# Fitting a minibinder to the protease Prp

How does a small helical protein grip a surface where greasy and polar groups lie side by side? That was the problem posed by this site on Prp, a ribosomal processing cysteine protease from Paenibacillaceae. A helix, a strand and nearby loops offered hydrocarbon to cover, mixed with groups that would need hydrogen-bond partners once water was displaced.

The target sequence: MESSHEIEIQRSIIDYESEEYNPFVITFYYNNKDILYGFVARGETGFTQYGLDIVAAGVSSLVINTIHSIQHLTNDQVESEVKRNFTKCILPKLQDNNGSRESIVLLKSLKIGIHSIQNTYGQKYITIEEIKEERKTLVQRLFVR

The starting binder, 63 residues long: SEFAKLAAMKPEERKRYLKEQLREILASGDVAKQPYAYLYMGVANADFGDDPEIEELINQLLQ

Structure prediction before any mutation:
């Protein structure tokens, strides 16, 4: 079964000609009622100025803290995966408009932190995307009746 | 700072140190009370996240 992270990998390959180019992208997902319900982060920042990638370390620390906080401060289930170059955090209850406000606040807090890191180091190292579920068209609404 | 200490280590020394720290955090049973827990997980994932033990330790800490 293909997942949203595999779709993002295919998109990255289509957008770039070099197999060695793998820019860091974090994608925030919104449902059809504009509820932020998760994110997928993938790729590499390429920041190695001081022997460590402080940009990647900062992003990783924020996303890991966010996943842990949702699990311990809320009753919402998190579908998560944490690997090098790939972090997934999806809250199905938020996607279905049945999640907690606390989880929404925690995800918005992460978004603020990610934008802060991007502002500090530059858009060269972090790309932020938003993907929103399509709203049903008038035709689709009539057929569902 | 702890980040500067990590950056000054050679990669093999840093990986070994991070594994030790993650194992201690896991054994403690209380991630939030362990000093530098998220720094260690963040650096370990960013720098050595393809190492199977580090990947497993981080995922266990998130359980």
């Amino acid at each position: 079964m293909e997942s949203s992270h595999e779709i993002e990998i295919q998109r990255s390959i289509i957008d770039y000609e070099s197999e060695e180019y793998n820019p860091f992208v974090i994608t925030f997902y919104y449902n059809n009622k504009d509820i932020l319900y998760g994110f997928v982060a993938r790729g590499e920042t390429g920041f190695t100025q001081y022997g460590l990638d402080i940009v990647a370390a900062g992003v990783s620390s924020l996303v890991i803290n966010t996943i842990h906080s949702i699990q311990h401060l809320t009753n919402d289930q998190v579908e998560s995966e944490v690997k090098r170059n790939f972090t997934k955090c999806i809250l199905p209850k938020l996607q279905d408009n049945n999640g907690s406000r606390e989880s929404i606040v925690l995800l918005k807090s992460l978004k603020i932190g990610i934008h802060s890191i991007q502002n500090t180091y530059g858009q060269k190292y972090i790309t932020i995307e938003e993907i929103k579920e399509e709203r049903k068209t008038l035709v689709q609404r009539l057929f569902v009746r | 700072s702890e980040f500067a200490k990590l950056a000054a280590m050679k990669p093999e020394e840093r990986k070994r140190y991070l594994k030790e720290q993650l194992r201690e955090i896991l054994a403690s049973g209380d991630v939030a009370k362990q000093p530098y827990a998220y720094l260690y997980m963040g650096v370990a994932n960013a720098d050595f996240g393809d190492d199977p033990e580090i990947e497993e330790l981080i995922n266990q800490l998130l359980q």

All structures and binding effects here came from computation rather than experiment. Each round tried an edit on the working design, the best one so far, and was judged against it.

## 1. Position 45, tyrosine

We began in the binder's third helix with p.Asn45Tyr, and the predicted effect was strongly negative. The asparagine had hydrogen-bonded to the target's Ser60 and to the backbone of its Lys83. With tyrosine, no reliable bound arrangement emerged. A long, rigid ring may have been too much for the space between the target's helix and strand, and Asn45 stayed.

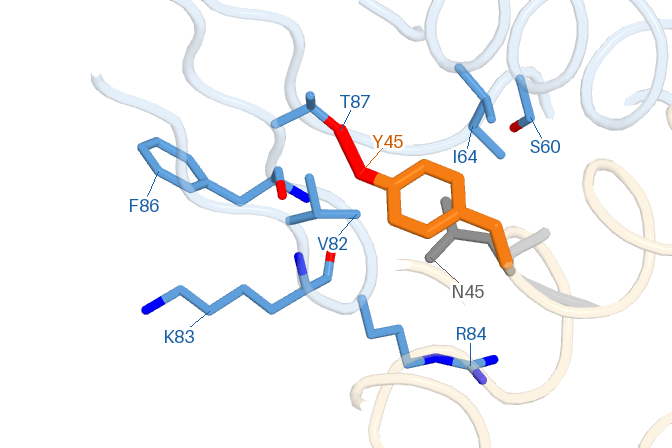
The p.Asn45Tyr edit near target Ser60, Ile64, Val82 and Lys83, with the old side chain gray, the new one orange and target residues blue. Each close-up shows one of several predicted models, with close polar atoms joined by dashes; some don't hold up in repeat predictions, and the text doesn't count them.

## 2. Position 6, methionine

In the first helix, p.Leu6Met left predicted affinity essentially unchanged. Leucine only grazed the target's loop residue Leu52, and methionine did likewise. Trading one greasy chain for another at the rim apparently mattered little, so the edit was not kept.

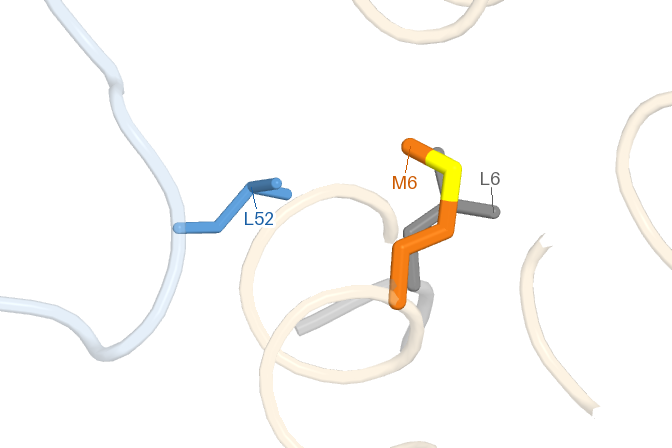
The p.Leu6Met edit beside target Leu52.

## 3. Position 38, phenylalanine

Next came p.Tyr38Phe in the third helix, with a neutral predicted effect. Phenylalanine preserved the packing against the target's Ile64, Asn65 and His68, along with a backbone hydrogen bond to Ser61. It lost the hydrogen bond to His68, which suggested that the hydroxyl was dispensable in this design. The working design retained tyrosine.

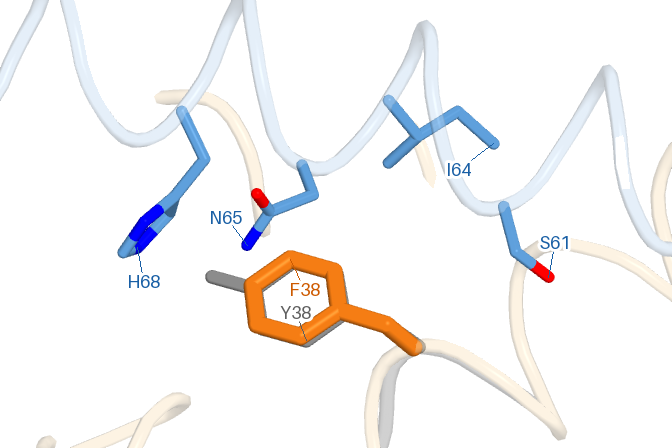
The p.Tyr38Phe edit among target Ser61, Ile64, Asn65 and His68.

## 4. Position 38, leucine

At the same position, p.Tyr38Leu was expected to reduce affinity. Where tyrosine had lain against the target's Ile64, Asn65 and His68, the leucine variant could not be placed with confidence. Since phenylalanine had been tolerated, the likely requirement was a broad aromatic face, which a shorter, branched chain could not supply. Leucine was dropped.

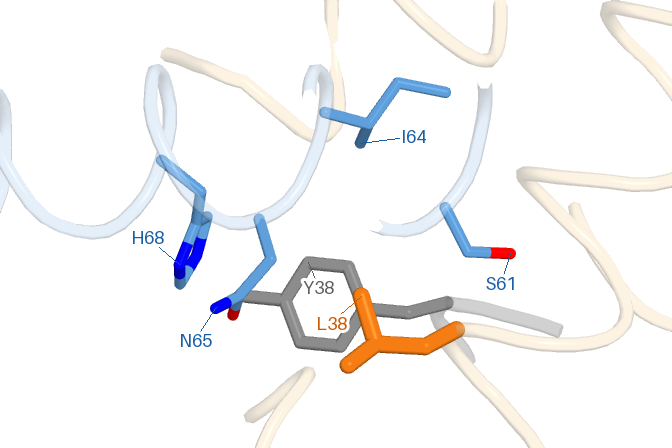
The p.Tyr38Leu edit with target Ser61, Ile64, Asn65 and His68.

## 5. Position 46, glutamate

Predicted affinity hardly moved with p.Ala46Glu, also in the third helix. Alanine had rested on the target's Ala56. Glutamate kept that contact, packed against and hydrogen-bonded to Ser60, and made a backbone hydrogen bond to Arg84. Meanwhile the binder's Asn45 lost its own bond to Ser60, among other shifts. Gains and losses may have cancelled, and alanine remained.

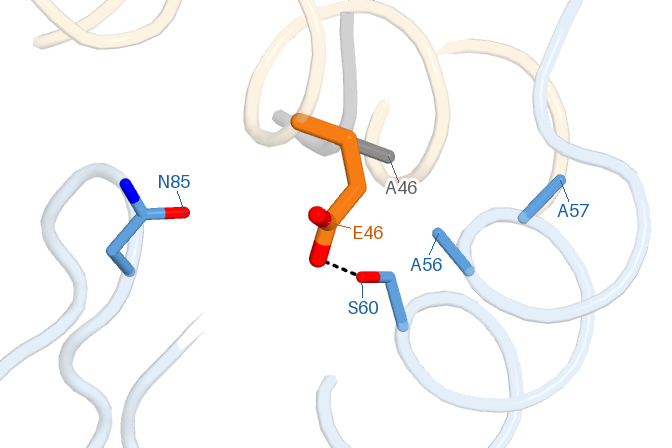
The p.Ala46Glu edit near target Ala56, Ala57 and Ser60.

## 6. Position 47, asparagine

One residue along, p.Asp47Asn was expected neither to enhance nor to reduce affinity. Both side chains packed on the target's Leu52, and the amide added a hydrogen bond to the backbone of Asp53. However, the binder's Ala7 and Val43 slipped off Leu52, while its Ala46 picked up target Ala57. This looked like an even exchange and was not adopted.

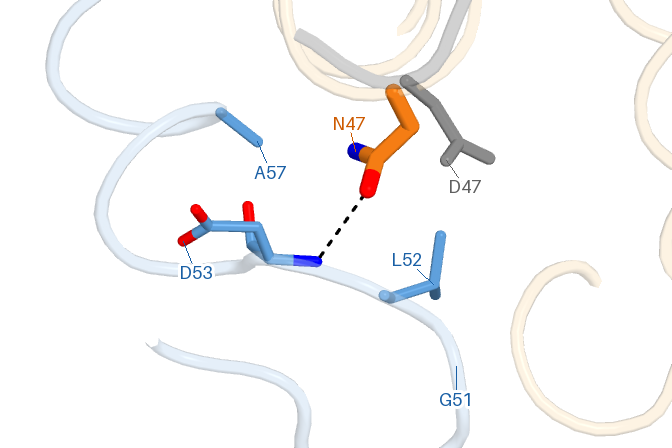
The p.Asp47Asn edit beside target Leu52 and Asp53.

## 7. Position 59, phenylalanine

Turning to the fourth helix, p.Asn59Phe had no appreciable predicted effect. Asparagine had hydrogen-bonded to the backbone of the target's Val82, whereas phenylalanine found no lasting partner. That bond was probably worth little, perhaps because water could serve an exposed strand equally well. Asn59 was left in place.

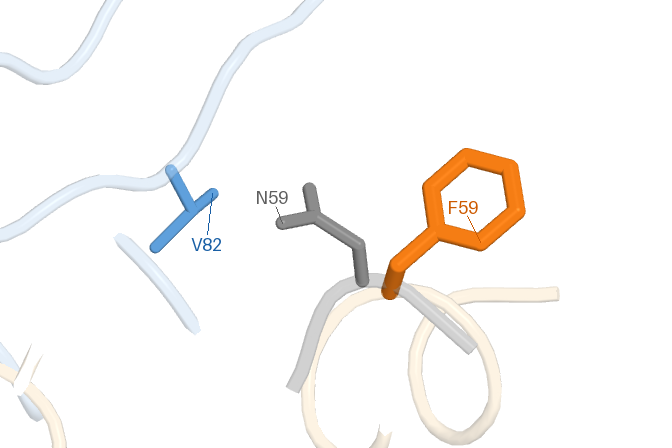
The p.Asn59Phe edit beside target Val82.

## 8. Position 61, tyrosine

With p.Leu61Tyr, in the same helix, predicted affinity was much higher. Leucine had merely brushed the target's His68. Tyrosine packed against both Ile64 and His68 and hydrogen-bonded to the histidine, so its ring plausibly covered helix surface that leucine could not reach.

The neighbours adjusted. The binder's Val31 and Tyr38 let go of His68, and Tyr38 hydrogen-bonded to target Asn65 instead. Binder Asn45 and Ala46 gained packing on target Ser60 and Ala57, respectively. Tyr61 entered the working design.

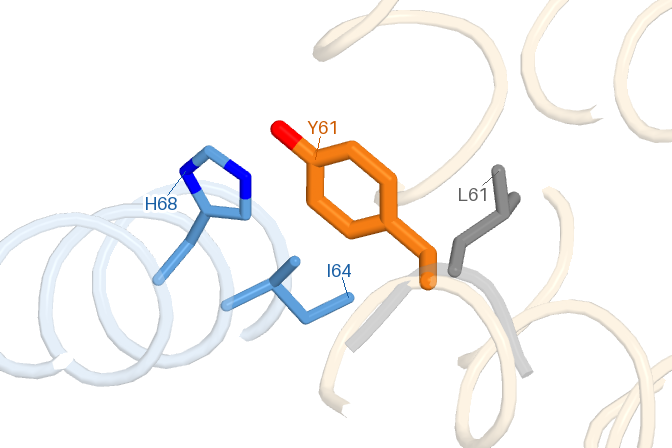
The p.Leu61Tyr edit with target Ile64 and His68.

## 9. Position 47, glutamine

Back in the third helix, p.Asp47Gln gave about the same predicted affinity. By now the aspartate made only glancing contact with the target's Leu52 and Arg84, and so did glutamine. Together with the asparagine result, this suggested that the negative charge was not needed. The working design did not change.

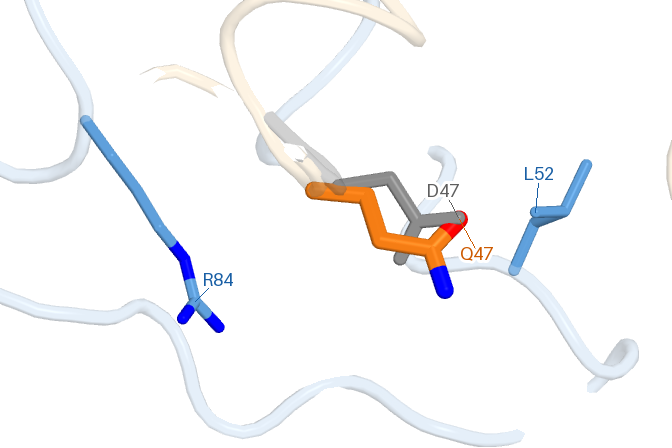
The p.Asp47Gln edit near target Leu52 and Arg84.

## 10. Position 55, glutamine

The predicted effect of p.Glu55Gln, in the fourth helix, was neutral. Glutamate had packed on the target's Lys83 while sitting near the like charge of Glu81. Glutamine removed that possible repulsion but scarcely reached Lys83. The salt bridge from binder Asp50 to target Arg84 also vanished, as did the contacts of binder Ile58 and Asn59 with Val82. Any electrostatic relief may have been offset, and Glu55 stayed.

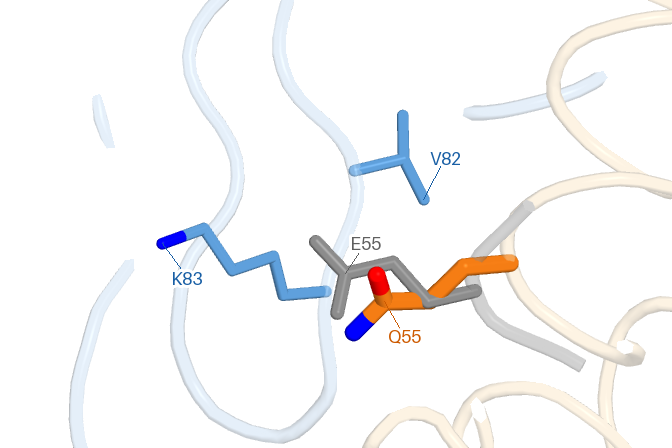
The p.Glu55Gln edit beside target Val82 and Lys83.

## 11. Position 62, serine

Near the binder's C-terminus, p.Leu62Ser was expected to reduce affinity sharply. Leucine had nestled among the target's Ile64, Ile67, His68 and Val82, with a backbone hydrogen bond to Gln71. Serine only skimmed Ile67, Gln71 and Ser80, and the neighbouring binder Tyr61 lost its packing on Ile64. A small polar group presumably left this largely hydrophobic patch unfilled. The edit was discarded.

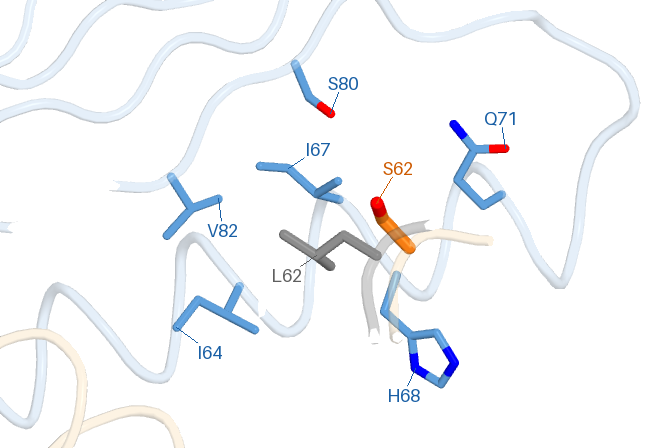
The p.Leu62Ser edit among target Ile64, Ile67, His68, Gln71 and Val82.

## 12. Position 7, serine

For p.Ala7Ser, in the first helix, predicted affinity was neither higher nor lower to any clear degree. Alanine's packing on the target's Leu52 gave way to a hydrogen bond with the backbone of Tyr50. Either small residue seemed to suit this loop, and alanine was retained.

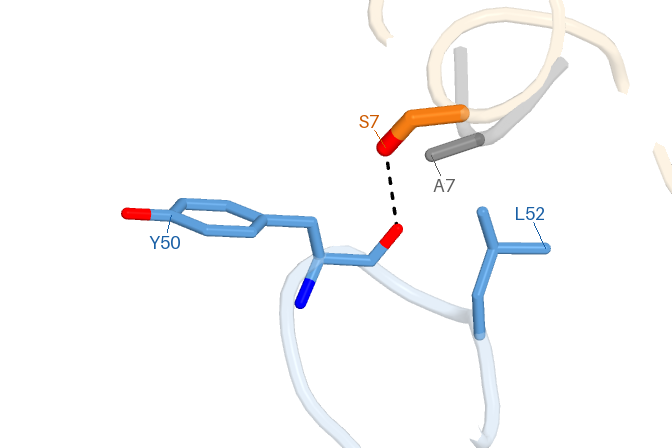
The p.Ala7Ser edit near target Tyr50 and Leu52.

## 13. Position 45, leucine

Returning to the third helix, p.Asn45Leu had a positive predicted effect. In the working design, asparagine packed on and hydrogen-bonded to the target's Ser60. Leucine gave up the bond but touched Ser60, Ile64, Val82 and Lys83, spanning helix and strand. The space seemed to favor a medium-sized nonpolar chain over either an amide or the bulky tyrosine tried earlier.

The gain came even though binder Ile58 lost contact with target Val82 and binder Tyr61 lost its hydrogen bond to His68. Leu45 joined Tyr61 in the working design.

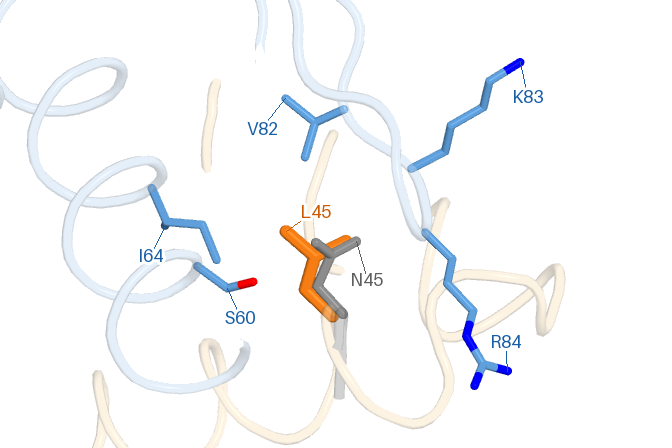
The p.Asn45Leu edit among target Ser60, Ile64, Val82 and Lys83.

## 14. Position 55, tyrosine

Predicted affinity was far lower with p.Glu55Tyr. This fourth-helix position packed on the target's Lys83 both before and after, so the contacts did not explain the drop. Glutamine had been tolerated, which argued against loss of charge as the sole cause. Glutamate was kept.

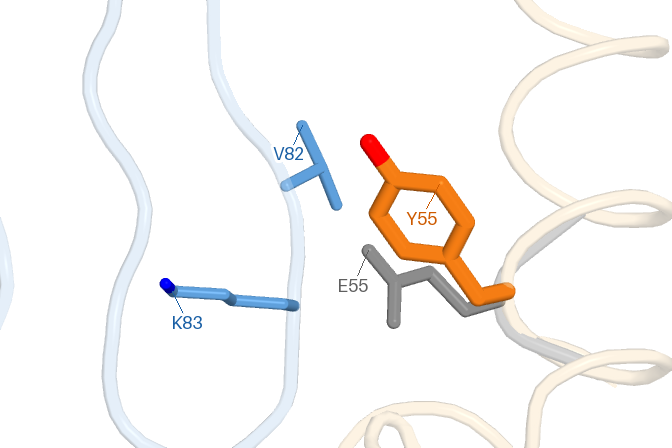
The p.Glu55Tyr edit with target Val82 and Lys83.

## 15. Position 58, alanine

A turn further along that helix, p.Ile58Ala had a large negative predicted effect. Isoleucine had packed on the target's Ile64, and with alanine the complex had no dependable modelled structure. Cutting the chain to a methyl group may have left a void at the interface or loosened the binder's own helical packing. The edit was rejected.

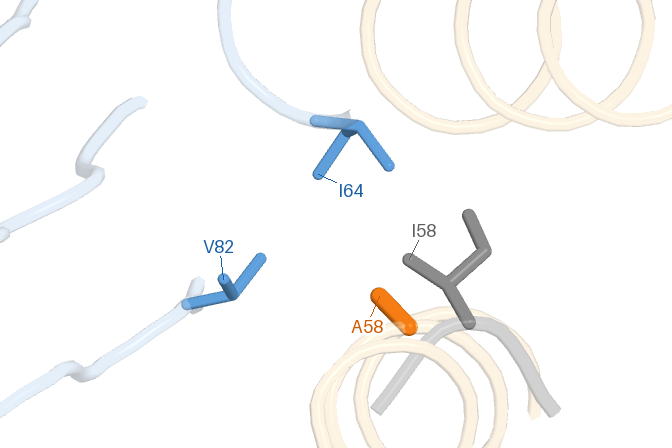
The p.Ile58Ala edit near target Ile64 and Val82.

## 16. Position 3, isoleucine

Near the start of the first helix, p.Phe3Ile made little difference to predicted affinity. Phenylalanine had covered the target's Leu52 and Ile54, which isoleucine touched only lightly. Close packing at this edge was apparently optional, though Phe3 remained.

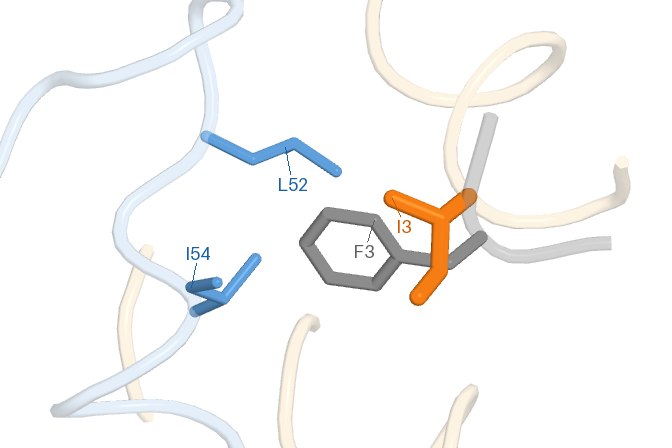
The p.Phe3Ile edit beside target Leu52 and Ile54.

## 17. Position 58, leucine

In the fourth helix, p.Ile58Leu was expected to leave affinity about where it was. Leucine replaced isoleucine's packing on the target's Ile64 with faint contacts to Ile64 and Val82, and binder Glu55 came close to the like-charged target Glu81. Set beside the alanine result, this suggested that hydrophobic volume mattered more than the exact contact, possibly by supporting the binder's fold. Isoleucine stayed.

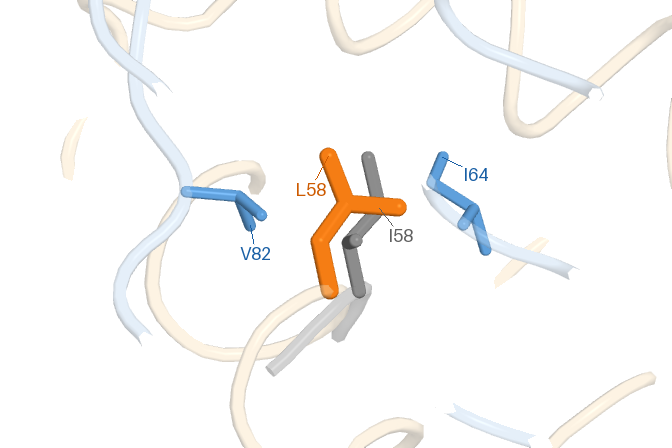
The p.Ile58Leu edit with target Ile64 and Val82.

## 18. Position 46, tryptophan

The third-helix edit p.Ala46Trp was expected to reduce affinity substantially. Tryptophan kept alanine's contact with the target's Ala56, reached Phe24 and made a backbone hydrogen bond to Arg84, so lost contacts were not the explanation. Perhaps the rigid indole fitted only with strain where a flexible glutamate could adapt. It was not carried forward.

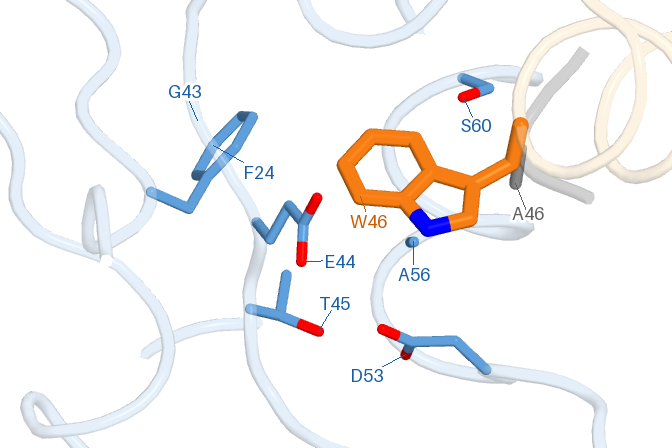
The p.Ala46Trp edit near target Phe24, Asp53, Ala56 and Ser60.

## What this target wants from a binder

The best design overall carried p.Asn45Leu/p.Leu61Tyr. Its predicted affinity was much higher than that of the starting binder, and its interface was modelled with confidence.

The final sequence: SEFAKLAAMKPEERKRYLKEQLREILASGDVAKQPYAYLYMGVALADFGDDPEIEELINQYLQ

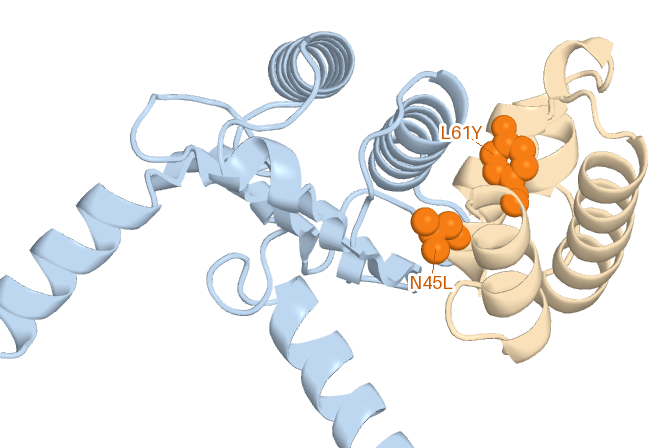
The whole final complex, with the target pale blue, the binder pale orange and the side chains that differ from the start as orange spheres.

The predictions favored a hydrophobic cluster centred on the target's Ile64 and extending to Ile67, His68 and Val82. On the binder, that meant an aromatic ring at 38, leucine at 45, isoleucine or leucine at 58, tyrosine at 61 and leucine at 62. Met41 also touched Ile64 but was never varied. Individual hydrogen bonds seemed less important, since those from binder positions 38, 45, 59 and 61 could each be lost without a net predicted penalty.

Around the target's Leu52, binder positions 3, 6, 7 and 47 accepted modest changes without predicted gain. The edits to avoid were those that shrank the central side chains at 38, 58 or 62, or placed large aromatics at 45, 46 or 55. Above all, the predictions favored nonpolar side chains sized to their places along the target's helix and its neighbouring strand.